A binder for this site on a DUF2384 domain-containing protein from Pseudomonadota faces a mixed chemical problem. The target's helices present aromatic and aliphatic side chains among lysines, threonines and an arginine, next to a partly nonpolar loop. Covering such a surface means shielding carbon from water without stranding the polar groups around it.

Target sequence: MAGQLQDVSIPHDVQERTALVTFIKIAEAWGLTTDQQIVLLGAPARSTFFKWKKEGGAIPSDTLERISHVFSIYKCLNILFPDPQRADQWIKRENKYWHGRSALDHMMKGRMADLIDVRRYLDAQRGG

Starting nanobody (VHH) sequence: QVQLVESGGGLVQAGGSLRLSCAASGIILLIYAMGWYRQAPGKERELVAGIRNYSPSTYYADSVKGRFTISRDNAKNTVYLQMNSLKPEDTAVYYCAAAEVGGTEFGYWGQGTQVTVSS

The two are predicted to dock like this:
Amino acid sequence: MAGQLQDVSIPHDVQERTALVTFIKIAEAWGLTTDQQIVLLGAPARSTFFKWKKEGGAIPSDTLERISHVFSIYKCLNILFPDPQRADQWIKRENKYWHGRSALDHMMKGRMADLIDVRRYLDAQRGG
Amino acid sequence: QVQLVESGGGLVQAGGSLRLSCAASGIILLIYAMGWYRQAPGKERELVAGIRNYSPSTYYADSVKGRFTISRDNAKNTVYLQMNSLKPEDTAVYYCAAAEVGGTEFGYWGQGTQVTVSS
């Protein structure tokens, strides 16, 4: 009998707003600029980004997917690094894997695949 | 990687009050909602009250509206259920639960705390 859990499902528009608010909190923890946040979200116009923050609205599925990868990266980092400051600082640290560039530098290339690359790298560091 | 610890259950007479607490720890930034479920003997688990982490939105089951109040202390990462005007039918094990962003269900659960309301 699974009906109780389904009865508490979060409405779709609330889920989108919750995803965006959570993304922004992660971005703040990582010390990202507004321009860097916009790149991670798939380069929406600045006016569209601020409209989403202020009023909500329909967020494209590609943007929601990007947000989900950022959530996964954040979760992995906090599993790998017990010290929250080290977890939050890692995204900007130089990394031999990217030839001295940071994971953030890699993600600023702007493609969905660039986010997935960072997620895969972190999964490998967990031994999986 | 979220731990939920309930406290505050016990035995109380009908008409009395209890306050349940649920302390959350771990990767709590990703938690967007917390709630209280209860399960009485022979009955299915039901959602009693819920609260969102990033808005003032609350939910209450009809059976508890006006008697129960859910609240959050962000400094302590703790959610409370204030239960007033308790009735024997409120007797149940009460569980704290949390939902992670991107999920459609509560995925983290505490161990439960017994509430017994005597007549």
């Amino acid at each position: 009998m699974a009906g109780q859990l389904q009865d508490v499902s979060i409405p779709h528009d609330v889920q989108e707003r919750t995803a965006l608010v959570t993304f922004i909190k992660i971005a703040e923890a990582w010390g990202l600029t507004t321009d860097q946040q916009i790149v991670l979200l798939g380069a929406p116009a600045r006016s569209t980004f601020f409209k989403w923050k202020k009023e909500g609205g329909a967020i494209p599925s590609d943007t929601l997917e990007r947000i989900s990868h950022v959530f996964s990266i954040y979760k992995c980092l906090n599993i790998l690094f017990p010290d929250p400051q080290r977890a939050d600082q890692w995204i900007k640290r130089e990394n031999k894997y990217w030839h001295g560039r940071s994971a953030l530098d890699h993600m600023m290339k702007g493609r969905m695949a660039d986010l997935i690359d960072v997620r895969r790298y972190l999964d490998a560091q967990r031994g999986g | 990687q979220v731990q939920l610890v309930e406290s505050g259950g016990g035995l109380v007479q009908a008409g009395g009050s209890l306050r349940l607490s649920c302390a959350a720890s771990g990767i709590i930034l990703l938690i967007y909602a917390m709630g209280w479920y209860r399960q009485a003997p022979g009955k299915e688990r039901e959602l009693v009250a819920g609260i969102r982490n990033y808005s003032p939105s609350t939910y209450y089951a009809d059976s508890v509206k006006g008697r129960f109040t859910i609240s959050r202390d962000n400094a302590k990462n703790t959610v409370y259920l204030q239960m007033n005007s308790l009735k024997p039918e409120d007797t149940a094990v009460y569980y704290c639960a949390a939902a992670e962003v991107g999920g459609t269900e509560f995925g983290y659960w505490g161990q439960g705390t017994q509430v017994t309301v005597s007549s």

Nothing was measured: the structures were predicted, and every judgment of binding was inferred from them. Numbering runs sequentially along each chain and follows no antibody scheme. All mutations were in the nanobody, and each variant was compared with the template, the best design up to that point.

## Variant 1: L30->Y

With L30->Y in CDR1, predicted affinity was far lower. The leucine had packed against target F71, Y74 and K75, whereas the tyrosine variant could not be placed with confidence. A long, rigid ring may have been too much for that space.

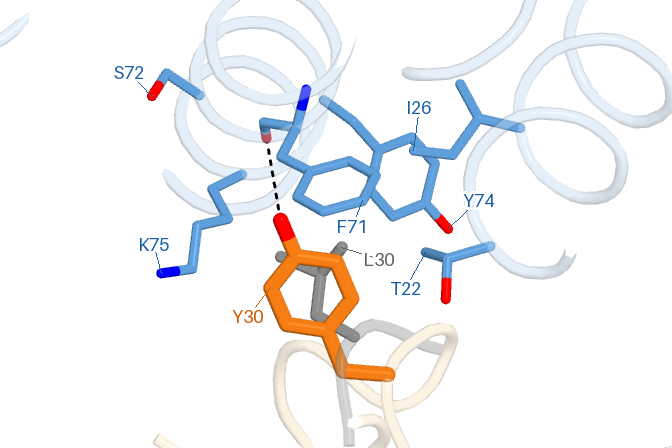
L30->Y, with the old side chain in gray, the new one in orange, and target residues including F71, Y74 and K75 in blue. In every panel, a dashed line is a polar contact in that particular model; the text goes by what most predictions agree on, which may be fewer bonds.

## Variant 2: Y32->G

The CDR1 mutation Y32->G scored below the template. The tyrosine had rested on target I10 and T18, and no reliable pose emerged without it. Glycine removes the side chain and loosens the backbone, either of which could have unsettled the loop.

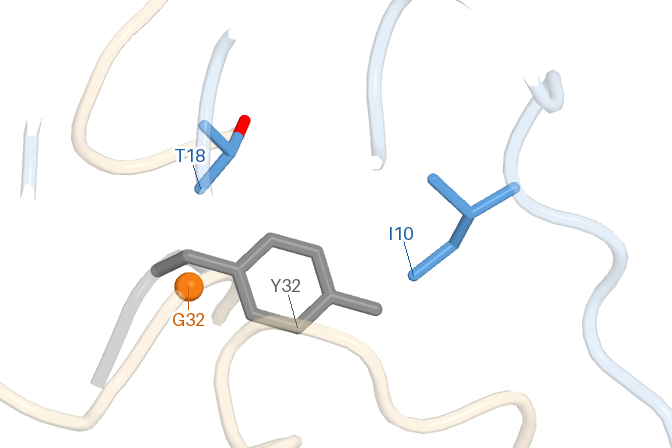
Y32->G beside target I10 and T18.

## Variant 3: Y32->I and A33->L

Together, Y32->I and A33->L in CDR1 were predicted to boost binding. I32 kept the contact with target T18 but gave up target I10, which L33 now grazed where alanine had made no steady contact. Two aliphatic side chains may have fitted this surface better, but the pose also shifted, and neither mutation could be credited alone. Both entered the template.

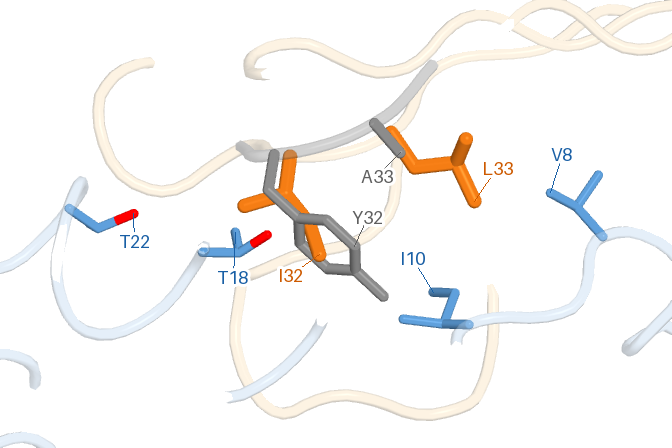
Y32->I and A33->L with target V8, I10, T18 and T22.

## Variant 4: E105->S

In CDR3, E105->S was computed to be favorable and was carried forward. The glutamate had only brushed target Q6, while serine settled against target Q4. A small, neutral residue plausibly approached this end of the target chain more easily, since a carboxylate is costly to strip of water.

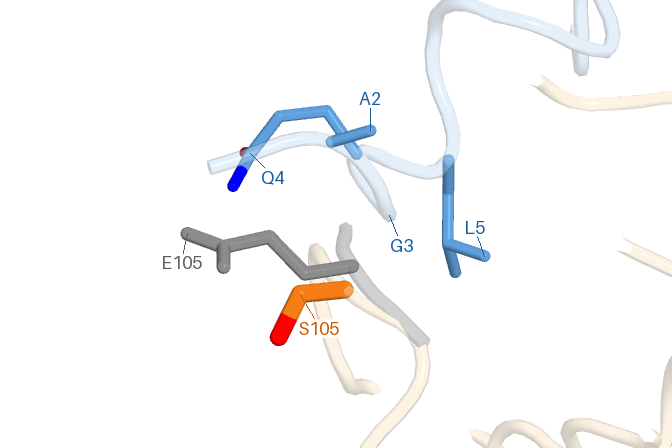
E105->S near target A2, G3, Q4 and L5.

## Variant 5: V101->I

V101->I in CDR3 was markedly inferior by the score. Valine had sat against target A19, T22 and F71; isoleucine kept A19 and F71 but exchanged T22 for T18. So large a penalty for one extra carbon suggested a tightly fitted position.

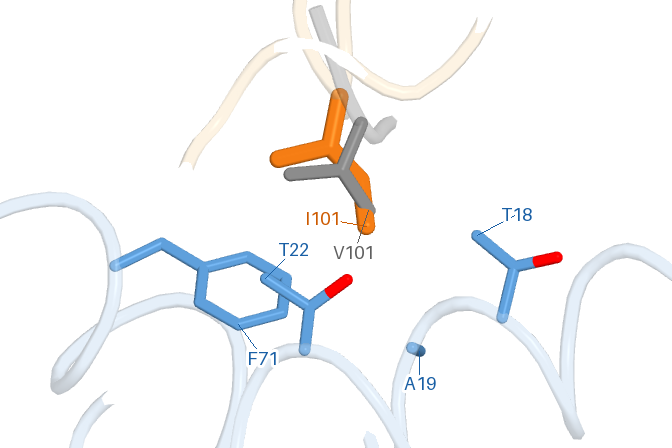
V101->I among target T18, A19, T22 and F71.

## Variant 6: T104->Y

The CDR3 mutation T104->Y was predicted to diminish binding sharply. The backbone of T104 had formed a hydrogen bond with that of target L5, and the variant gave no trustworthy pose. Tyrosine has the same backbone groups, so its bulk may have disturbed the way the two chains met.

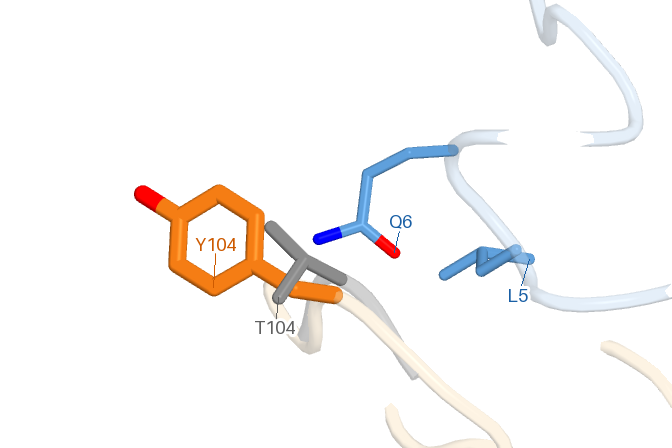
T104->Y alongside target L5 and Q6.

## Variant 7: V101->T

V101->T in CDR3 scored far below the template. The valine's packing on target A19, T22 and F71 gave way to an uncertain placement of the nanobody. Threonine has nearly the same shape but trades a methyl for a hydroxyl, which suggested that nonpolar character mattered here as well as size.

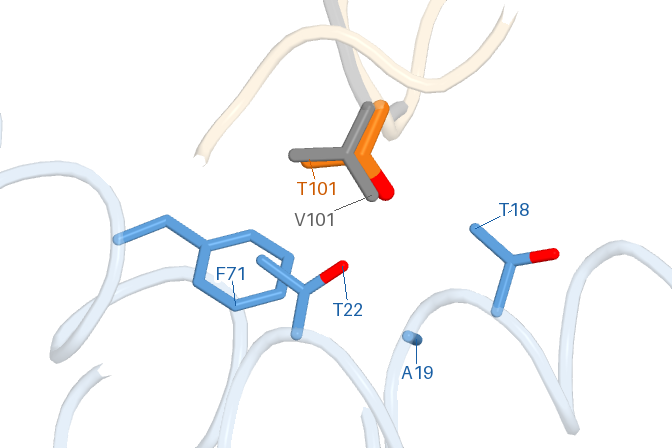
V101->T with target T18, A19, T22 and F71.

## Variant 8: L30->F and G103->S

Pairing L30->F in CDR1 with G103->S in CDR3 was computed to be strongly unfavorable. F30 retained target F71, Y74 and K75 and also reached T22 and I26, while position 103 skimmed target L5 as before. The wider contact did not explain the loss. Crowding by the ring or the removal of a flexible glycine could have been responsible.

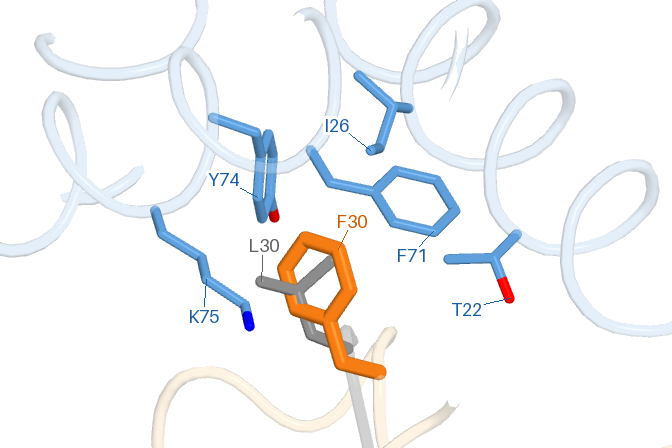
L30->F against target T22, I26, F71, Y74 and K75.

## Variant 9: S55->L

Predicted affinity was higher with S55->L in CDR2, and the template took it up. Serine had made no lasting contact, whereas leucine lightly touched target V14, R17 and T18. The longer side chain probably covered some exposed carbon, which even arginine and threonine offer.

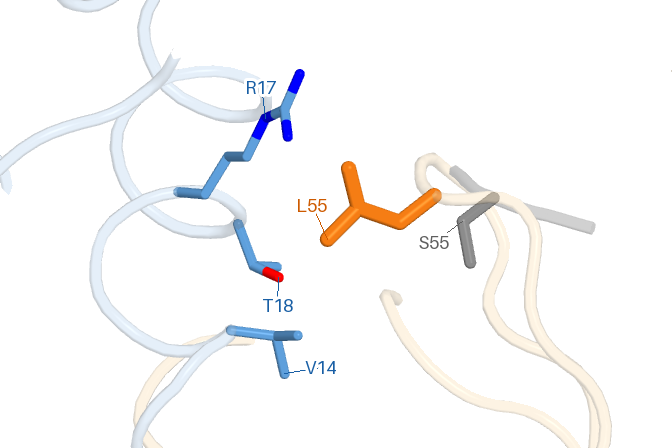
S55->L facing target V14, R17 and T18.

## Variant 10: Y59->E and Y108->I

The variant with Y59->E in CDR2 and Y108->I in CDR3 was far inferior by the score. Position 59 had no steady contact before or after, and position 108 lost only a glancing one with target K75. These small changes left the result unexplained, although either tyrosine might have supported the nanobody's own structure.

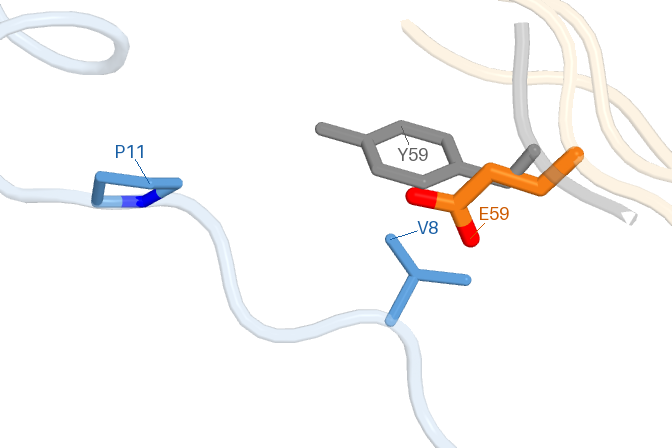
Y59->E shown with target V8 and P11.

## Variant 11: A99->F and T104->Q

The CDR3 pair A99->F and T104->Q scored above the template, and both were kept. Neither new residue touched the target steadily. The faint contact of T104 with target L5 disappeared, as did the packing of nanobody F106 on that residue. The contacts therefore offered no reason for the gain; a change in the loop's own conformation was one possibility.

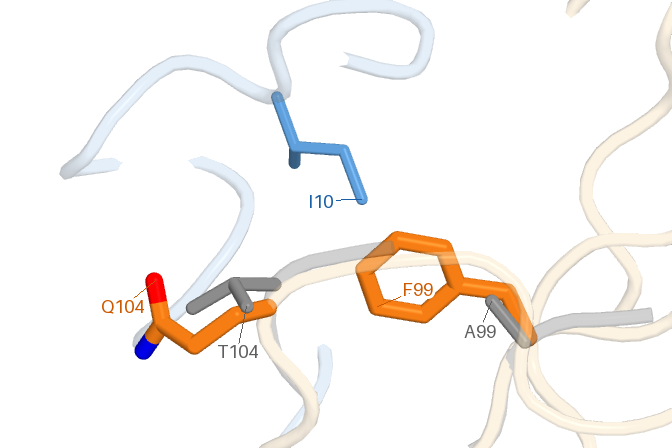
A99->F and T104->Q shown with target I10.

## Variant 12: I32->N and L33->A

I32->N with L33->A in CDR1 gave a much lower predicted affinity. Packing on target T18 dwindled to a light touch at position 32, and position 33 left target V8 and only grazed L5. Nanobody Y54 also lost target T22.

New contacts did not make up the difference: nanobody L30 gained target F71, and framework Y37 packed on target L5 and hydrogen-bonded to its backbone. The loss of nonpolar bulk across the pair was a likely cause.

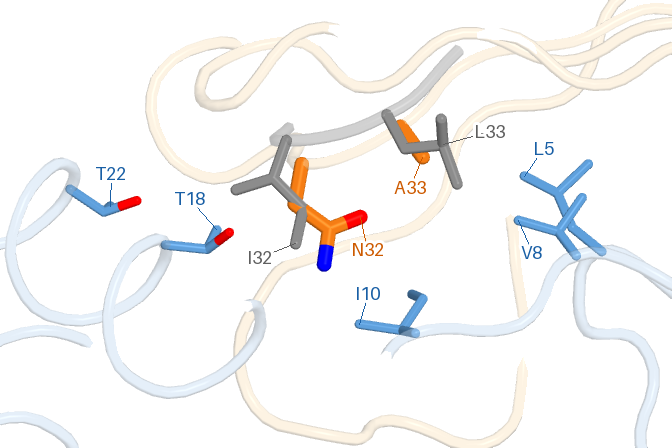
I32->N and L33->A near target L5, V8, I10, T18 and T22.

## Variant 13: I27->A and L29->W

Combining I27->A and L29->W in CDR1 was predicted to diminish binding greatly. I27 had lain against target Y74 and N78, and L29 against target K25, I26 and Y74. The variant had no dependable pose. Alanine may have left a gap or tryptophan may have overfilled its site, and the two effects could not be separated.

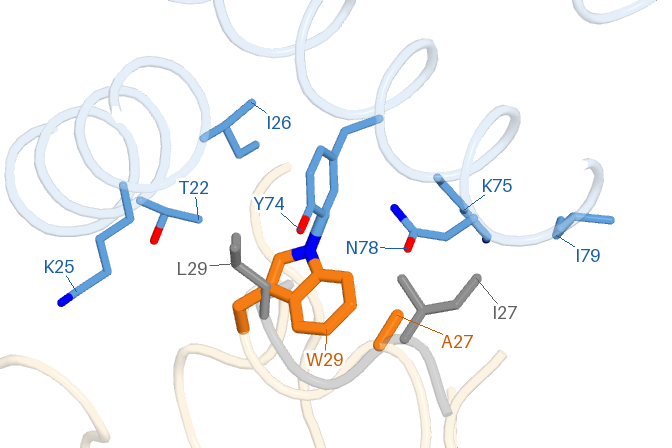
I27->A and L29->W with target residues including K25, I26, Y74 and N78.

## Variant 14: I32->S

On its own, I32->S in CDR1 was computed to be unfavorable. Serine scarcely reached target T18, where isoleucine had packed, although nanobody V101 picked up that residue and nanobody L30 gained target F71. As with the earlier glycine and asparagine, the result was consistent with a need for substantial nonpolar surface at position 32.

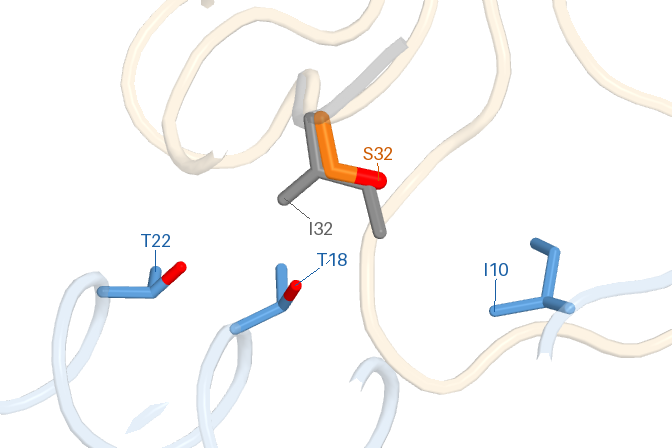
I32->S beside target I10, T18 and T22.

## Variant 15: I27->N and L30->Y

The CDR1 mutations I27->N and L30->Y together scored far below the template. I27 had contacted target Y74 and N78, and L30 target Y74 and K75, but the new complex could not be modelled with confidence. Tyrosine at position 30 had done the same alone in an earlier template, so the asparagine's share remained unknown.

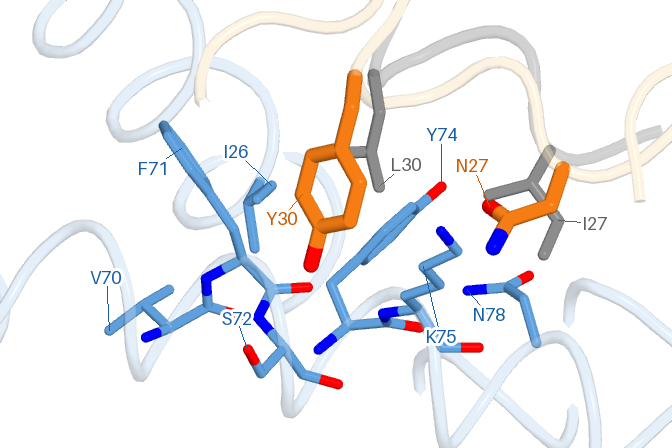
I27->N and L30->Y laid onto the earlier design's pose, with target residues including F71, Y74, K75 and N78.

## Variant 16: I32->L and R52->L

Predicted affinity was much lower for I32->L in CDR1 combined with R52->L in CDR2. L32 still packed on target T18, and nanobody L30 gained target F71. Arginine had leaned on target V14, whereas L52 only brushed target I10 and V14. This pointed toward position 52, though the altered branching at 32 could also have contributed.

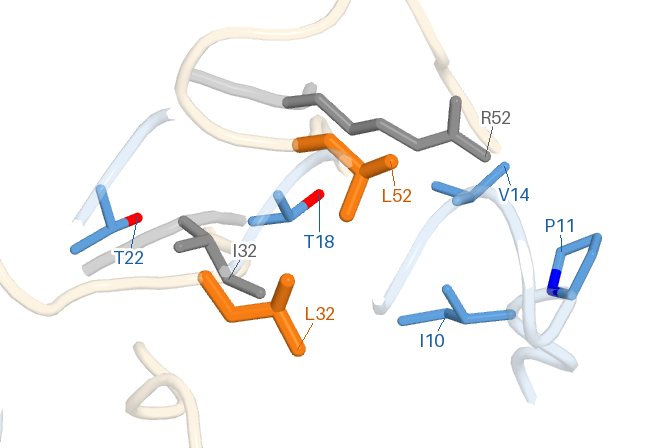
I32->L and R52->L with target I10, P11, V14, T18 and T22.

## Variant 17: E100->Y

E100->Y in CDR3 was computed to be highly unfavorable. The glutamate had formed a salt bridge with target K75, which tyrosine hardly touched. Losing the charge pair was the simplest explanation, since a neutral ring cannot balance the lysine's positive charge.

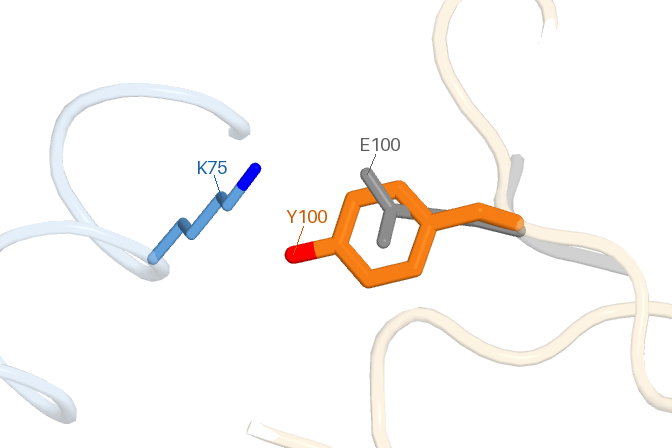
E100->Y opposite target K75.

## Variant 18: L55->Y

By the score, L55->Y in CDR2 was greatly inferior. Tyrosine preserved the leucine's packing on target R17 and T18 and added a hydrogen bond to the R17 backbone. However, nanobody R52 lost target V14, and nanobody Y54 lost target T22. The ring seemed to gain its bond at the cost of displacing its neighbors.

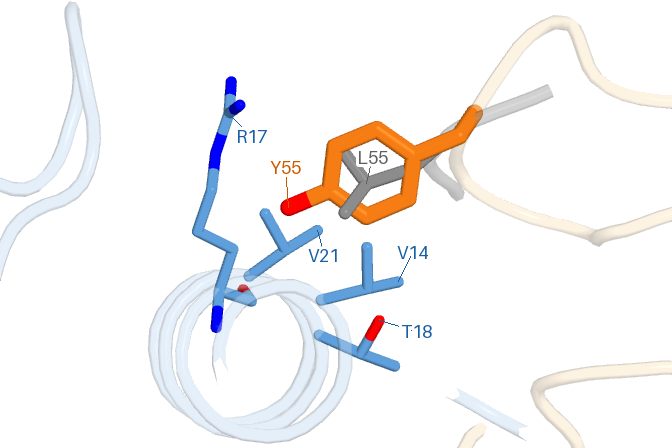
L55->Y against target V14, R17, T18 and V21.

## The resulting design

The best design overall was variant 11, carrying Y32->I, A33->L, S55->L, A99->F, T104->Q and E105->S. It scored far above the starting nanobody, and its interface was predicted with confidence.

Final sequence: QVQLVESGGGLVQAGGSLRLSCAASGIILLIILMGWYRQAPGKERELVAGIRNYLPSTYYADSVKGRFTISRDNAKNTVYLQMNSLKPEDTAVYYCAAFEVGGQSFGYWGQGTQVTVSS

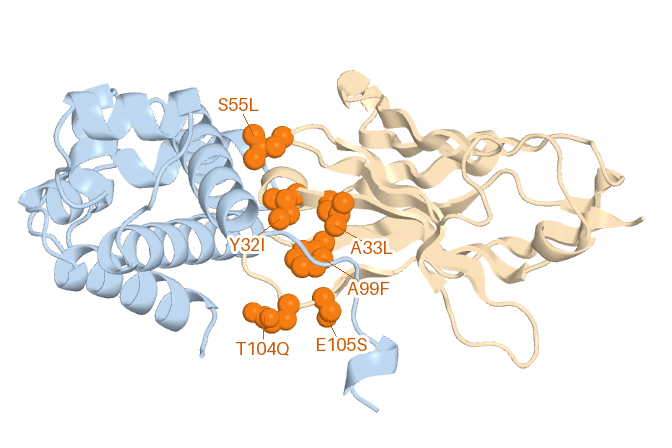
The whole final complex, with the target in pale blue, the nanobody in pale orange and the side chains that differ from the start as orange spheres.

## What this target wants from a binder

The predictions favored aliphatic side chains of moderate size across CDR1. I27, L29 and L30 surrounded target Y74, while I32 met target T18 and L33 joined nanobody L47 and F106 on target V8. In CDR2, they favored leucine at 55 against target R17 and T18, with R52 retained on target V14 and Y54 on target V21, T22 and K25. In CDR3, they favored glutamate at 100 to pair with target K75, valine at 101 against target T22 and F71, and a small, neutral residue at 105.

The predictions argued against aromatic rings at 30, 55, 100 and 104, very small or polar residues at 32, and either a larger or a more polar side chain at 101. Replacing I27, L29 or R52 also looked costly, though these were changed only in double mutants. Extra contacts did not reliably raise predicted affinity, so the favored approach is to match each side chain's size and polarity to its site while preserving the packing of its neighbors.